# Substitutions in a helical minibinder against a DsbD N-terminal domain-containing protein

The target was a protein from Pseudomonadota annotated as containing the N-terminal domain of the thiol:disulfide interchange protein DsbD. Its site combined strands bearing arginines with loops bearing aromatic and aliphatic side chains.

Target sequence: MKKKNRASAAASGSLLAAIGLFASLSALANKVDIVDVQVTPQGGGSYRFDVTLKHDDEGWDHYASKWQVLSPHGKLLGERVLLHPHVSEQPFTRSLGGVEIPAGLREVDVRAWDTVHGEGETMRVKLPAQ

Starting binder, 90 residues: QRPTRESIEKNIRALFRNLQQLARQSIDPAEAEQEARESIAFIQDIARELGLDEAKAAEILAELREQLKGASVEEMIRFVHEAYRKLAEL

Predicted structure:
């Protein structure tokens, strides 16, 4: 059955496409999309996050206002305030360093906010080895 | 269509609140400088929308641009806030 080998390759591509598809559906609801998250160890249980967002920012009345790093149980570990609306500069990336993550966690949640809908979609990300 | 002084003052207060929160965060100094420079462009757009004297606004922003050279993140945030305050007096 030739379909199984193509299904396996399609499953690998489908995982990436599925992530992209979920982001596209969230954009239709005009909530903040998390396009990418890069996590870099800084030693001592500390991490730098580079988070790329996409949102149809309209100005001060409706814009992506912050993103957060949470433990899997919802404890706030870090927060990055976004300074101003980005109407034309989309997508955009902002960083936060010095995020202390409790020993033993292998993954965290990244969650973005906009001023109208509040909490957007959450992306679970794996932590790189220290 | 035309922004009111009240709506612009509200937006300036929002920006200042965001700057105060950002000052408590650990961000890359190079990224902080980039965000400060983006704030200059944002302030220039506000000055144009308000119909402020563009030459006087440009002087205030040129001073800010010089102050940002070698500034710490905390200093950059203070200097951006002071520039907004000076513009509010125009």
């Amino acid at each position: 059955m030739k379909k199984k080998n193509r299904a396996s390759a399609a499953a690998s591509g489908s995982l990436l496409a599925a992530i992209g598809l979920f982001a596209s559906l969230s954009a239709l609801a005009n909530k903040v999309d998390i396009v990418d998250v890069q996590v870099t160890p800084q030693g001592g249980g500390s991490y730098r996050f580079d988070v790329t967002l996409k949102h149809d920012d309209e100005g001060w009345d409706h814009y992506a206002s912050k993103w957060q790093v949470l433990s899997p149980h919802g404890k706030l570990l870090g927060e990055r305030v976004l300074l101003h609306p980005h109407v034309s500069e989309q997508p955009f990336t902002r960083s936060l360093g010095g995020v202390e993550i409790p020993a033993g966690l292998r993954e965290v949640d990244v969650r973005a906010w906009d001023t109208v809908h509040g909490e957007g979609e959450t992306m679970r990300v794996k932590l790189p080895a220290q | 269509q035309r922004p009111t002084r009240e709506s612009i003052e509200k937006n300036i207060r929002a920006l200042f609140r965001n700057l105060q929160q950002l000052a408590r965060q650990s961000i890359d100094p190079a990224e902080a400088e980039q965000e400060a420079r983006e704030s200059i462009a944002f302030i220039q757009d506000i000055a144009r929308e308000l119909g402020l004297d563009e030459a006087k606004a440009a002087e205030i922003l040129a001073e800010l641009r010089e102050q940002l050279k070698g500034a710490s993140v905390e200093e950059m945030i203070r200097f951006v806030h002071e520039a907004y305050r000076k513009l509010a007096e125009l």

Binder helix 1 lay against target W60, Y63, V81 and L83, and the following loop hydrogen-bonded to the target backbone. Binder helix 2 presented glutamates to target R80 and R94. Binding was never measured, and all structures and outcomes described here were predicted. Each variant was made from, and compared with, the best design so far, termed the incumbent.

## Variant 1

K10→H/Q25→N/E31→R ranked far worse than the starting design. The variant could not be placed reliably on the target. Binder E31 had paired with target R80, so arginine probably turned attraction into repulsion. Binder K10's salt bridge to target D61 and Q25's hydrogen bonds to the target backbone were also at risk.

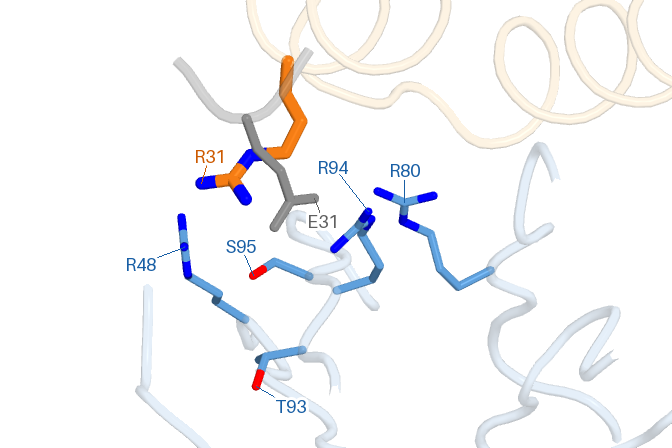
Binder E31→R, with the old side chain in gray, the new one in orange, and target R48, R80, T93, R94 and S95 in blue. Throughout, dashed lines are the polar contacts of just the one model drawn; the text counts only contacts that most of the models share.

## Variant 2

A14→V/S26→P/D45→E ranked better and became the incumbent. Binder V14 kept alanine's contact with target W60, perhaps offering the indole more nonpolar surface. In the binder loop, a backbone hydrogen bond to target G97 gave way to glancing contact with target L96, G97 and G98, although proline may have stiffened the loop. Binder position 45 had no persistent contact before or after. No single substitution could be credited.

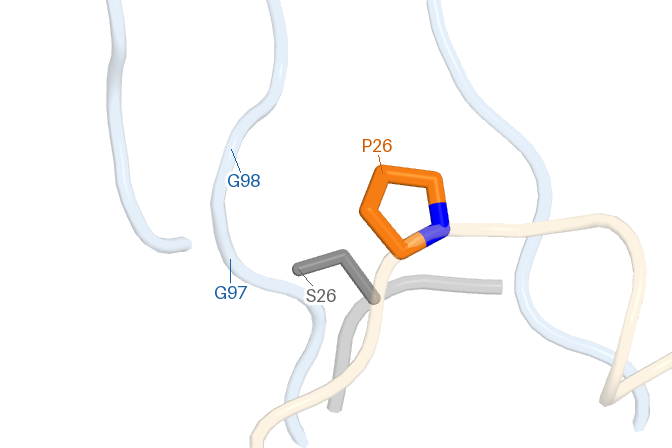
Binder S26→P beside target G97 and G98.

## Variant 3

L15→I/Q34→R/L68→V was strongly disfavored by the calculation, and no dependable complex emerged. Of the replaced binder residues, only L15 had engaged the target steadily, at W60 and L83. Isoleucine branches closer to the backbone and may have fitted there poorly.

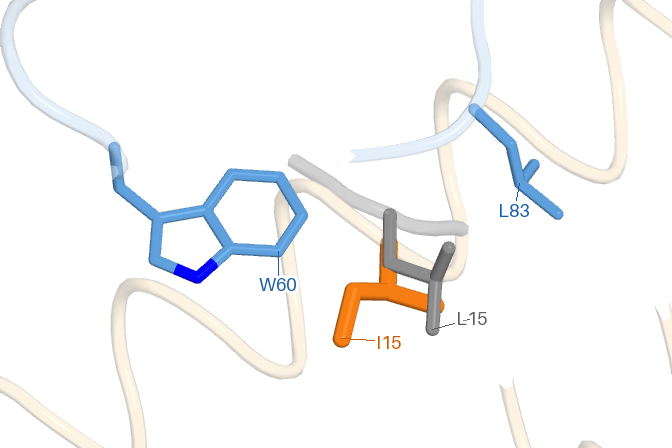
Binder L15→I with target W60 and L83.

## Variant 4

L15→I/Q34→R/H81→Y was expected to reduce affinity sharply. Binder I15 still met target W60 but no longer reached L83, suggesting that shape mattered as well as hydrophobicity. Binder R34 and E38 sat near like charges, target R94 and E89 respectively, while binder position 81 remained without steady contact.

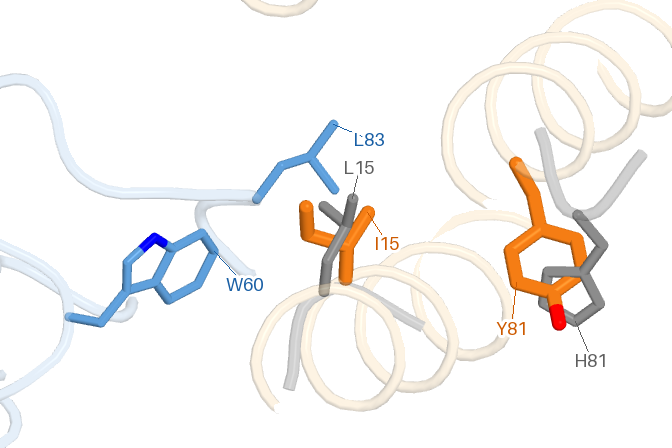
Binder L15→I/H81→Y with target W60 and L83.

## Variant 5

With L15→I/F16→Y/Q34→R, the modelled interaction became much weaker. The binding mode was uncertain, and binder F16 had held no steady contact to lose. The recurrence of L15→I/Q34→R implicated that pair without separating its members.

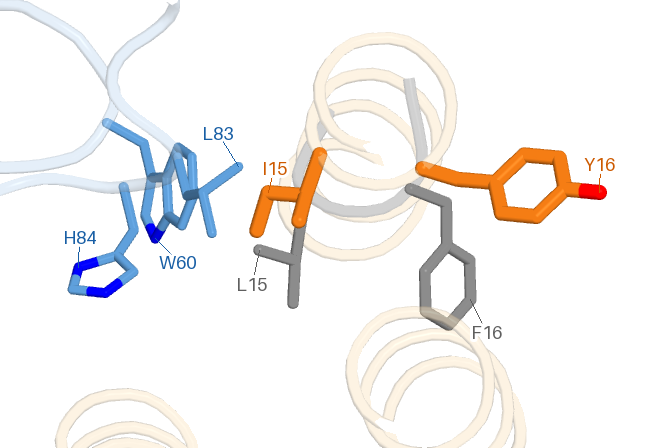
Binder L15→I/F16→Y near target W60, L83 and H84.

## Variant 6

L19→K/E31→N/E38→D ranked far below the incumbent and gave no credible placement. Binder L19 had rested on target L83, an unlikely partner for lysine's charge. Neutral asparagine could not keep binder E31's salt bridge to target R80, and aspartate may have been too short to replace binder E38 at target H84 and R94.

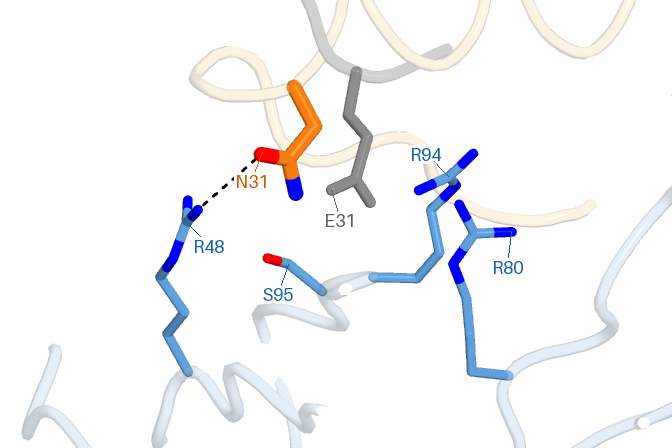
Binder E31→N among target R48, R80, R94 and S95.

## Variant 7

N18→I/P26→Y/F42→T was expected to hurt considerably, and its position on the target was unresolved. Binder N18 had hydrogen-bonded to target Y63 and the L83 backbone, which an isoleucine side chain cannot do. Threonine also removed the ring that binder F42 had set against target W60, while tyrosine added bulk to the binder loop.

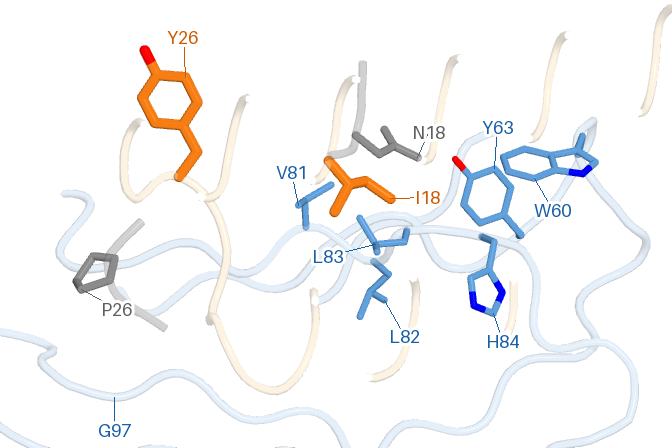
Binder N18→I/P26→Y, overlaid on the earlier design's pose, with target Y63, V81, L83 and G97 among the residues drawn.

## Variant 8

K10→H/L15→W/E31→R was heavily disfavored, with no reliable complex predicted. As in variant 1, the charge facing target R80 was reversed. Tryptophan may also have been too large for the space binder L15 had occupied against target W60 and L83.

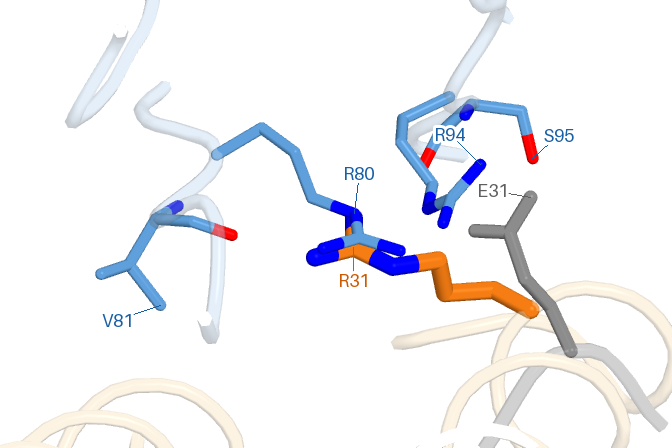
Binder E31→R, overlaid on the earlier design's pose, with target R80, V81, R94 and S95.

## Variant 9

N11→Y/L15→N/L22→Y greatly weakened the modelled interaction. The new contacts could not be assigned, but all three original binder residues had been in contact: N11 with target W60, L15 with target W60 and L83, and L22 with target R80, V81 and L83. A polar amide and two bulky rings plausibly disrupted this largely nonpolar fit.

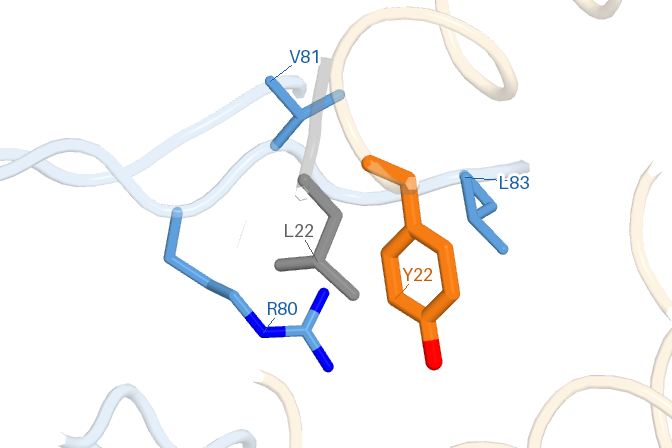
Binder L22→Y with target R80, V81 and L83.

## Variant 10

L15→F/E35→R/F42→I ranked far worse and lacked a trustworthy bound geometry. Binder E35 had bridged target R80 and R94, so arginine would have faced two positive charges. The other substitutions reshaped two binder side chains that had touched target W60 and may have contributed.

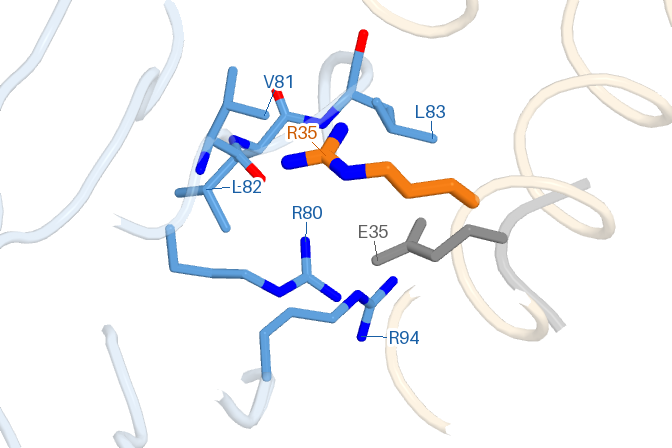
Binder E35→R, overlaid on the earlier design's pose, with target R80, V81, L82, L83 and R94.

## Variant 11

N11→D/D28→M/E38→R was expected to reduce affinity. Binder D11 preserved the contact with target W60, but M28 gave up a salt bridge to target R48. Binder R38 still lay against target H84 and R94, having lost glutamate's hydrogen bond to the first and salt bridge to the second. Poorer charge complementarity was the likely cause.

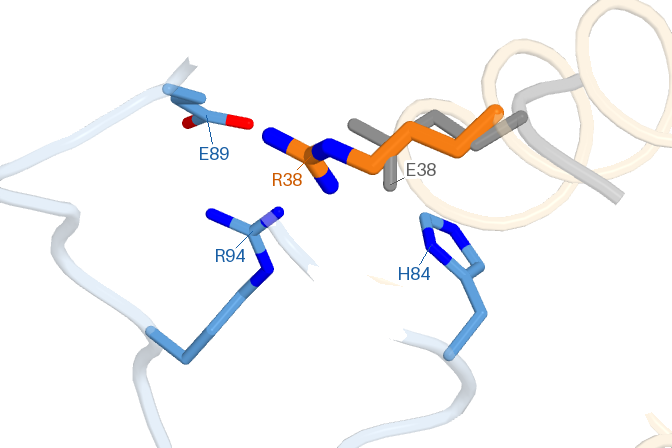
Binder E38→R with target H84, E89 and R94.

## Variant 12

P29→R/Q34→R/G51→N was strongly favored by the calculation and replaced variant 2 as the incumbent. Binder Q34 had lacked a steady partner, whereas R34 hydrogen-bonded to the backbone of target T93 and lay against target R94 despite their like charges. Binder R29 and N51 made no lasting contacts. Elsewhere, binder P26 and E31 gained packing against target G97 and R94 respectively, while binder K10 lost its salt bridge to target D61.

The R34 contacts offered the most direct explanation, although that substitution was not isolated. Its presence here also pointed to L15→I as the likelier liability in variants 3 to 5.

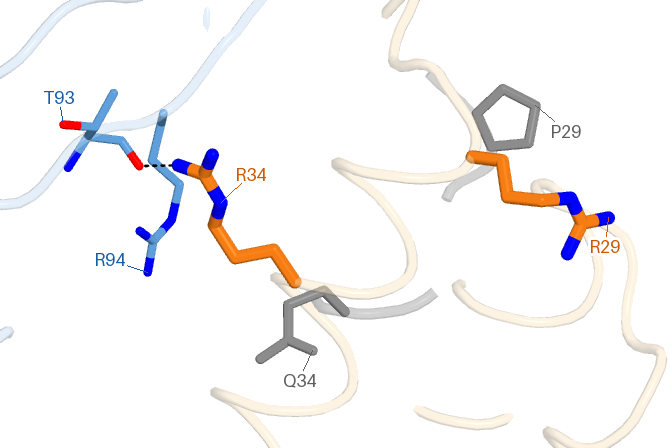
Binder P29→R/Q34→R with target T93 and R94.

## Variant 13

N11→R/N18→D/Q25→L ranked far below the new incumbent and could not be positioned with confidence. Binder N18 had hydrogen-bonded to target Y63 and the backbone of L82 and L83, and binder Q25 to the target backbone at E79 and V81. Neither charged aspartate nor leucine has a side-chain hydrogen-bond donor, which probably undermined this network.

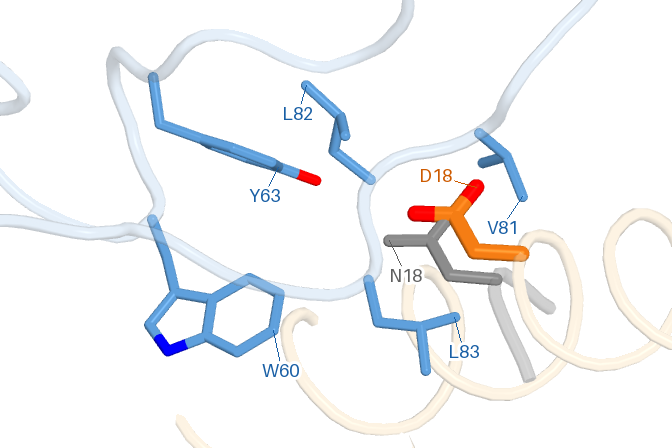
Binder N18→D with target W60, Y63, V81, L82 and L83.

## Variant 14

For L15→K/D28→P/Y84→N, a large loss of affinity was predicted. Binder K15 touched target W60 but not L83, as isoleucine had in variant 4. Binder P28 traded the salt bridge to target R48 for packing against R48 and S95, and binder N84 lost a marginal contact with target H84. Gains elsewhere, including a restored salt bridge from binder K10 to target D61, apparently did not compensate.

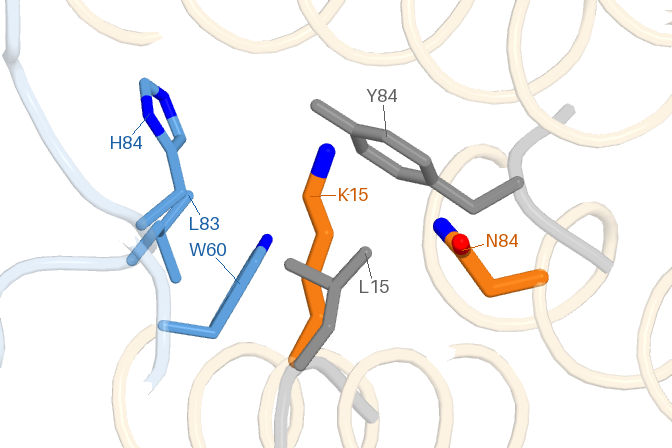
Binder L15→K/Y84→N with target W60, L83 and H84.

## Variant 15

N11→M/N18→L/Y84→F made the modelled interaction much weaker. Binder M11 still met target W60, and F84 had no steady contact. Binder L18 touched target L83 but lacked all of asparagine's hydrogen bonds. The binder shifted, separating its V14 and L15 from target W60 and its L19 from target L83, which suggested that N18 had helped hold helix 1 in register.

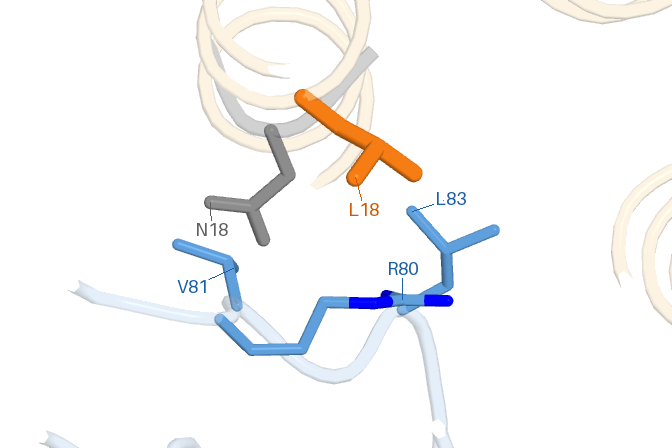
Binder N18→L, with the old binder overlaid on the new pose, beside target R80, V81 and L83.

## Variant 16

V14→L/E31→L/E35→T was expected to hurt substantially. Binder L14 remained against target W60, but L31 and T35 only grazed the target. The glutamates' salt bridges to target R80 and R94 and hydrogen bonds to target S95 disappeared, and binder L22 and Q25 lost their packing against target R80. Removing these acids thus appeared costly even without charge reversal.

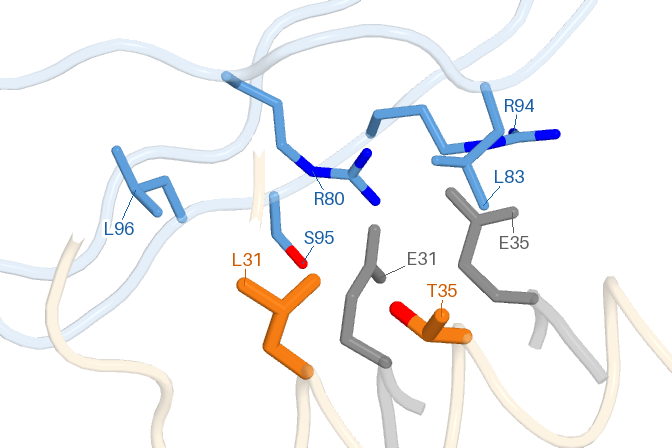
Binder E31→L/E35→T with target R80, L83, R94, S95 and L96.

## Final design and target preferences

Variant 12 was the best design overall and ranked far better than the start. It carried A14→V/S26→P/D45→E together with P29→R/Q34→R/G51→N.

Final binder: QRPTRESIEKNIRVLFRNLQQLARQPIDRAEAEREARESIAFIQEIARELNLDEAKAAEILAELREQLKGASVEEMIRFVHEAYRKLAEL

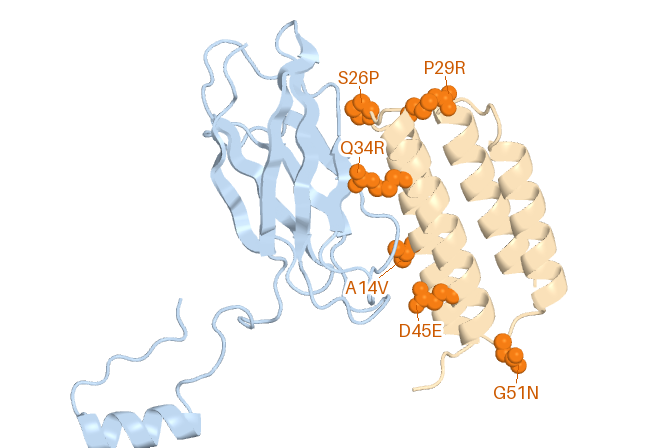
The final complex, with the target in pale blue, the binder in pale orange and side chains differing from the start as orange spheres.

Because substitutions were always combined, preferences at single positions remained inferences. On binder helix 1, the predictions favored a closely fitted aliphatic face, V14, L15, L19 and L22, against target W60, V81 and L83. Every variant that replaced binder L15 ranked far worse. They also favored the amides of binder N18 and Q25, which hydrogen-bonded to the target backbone, while binder F42 added aromatic contact with target W60 and H84.

Opposite target R48, R80 and R94, the calculation favored acids at binder positions 28, 31 and 35. It accommodated proline at binder position 26 and arginine at 34, where the side chain reached the target T93 backbone. It disfavored variants that neutralized or reversed those acids, removed the amide hydrogen bonds, or altered the shape or polarity of the interface leucines.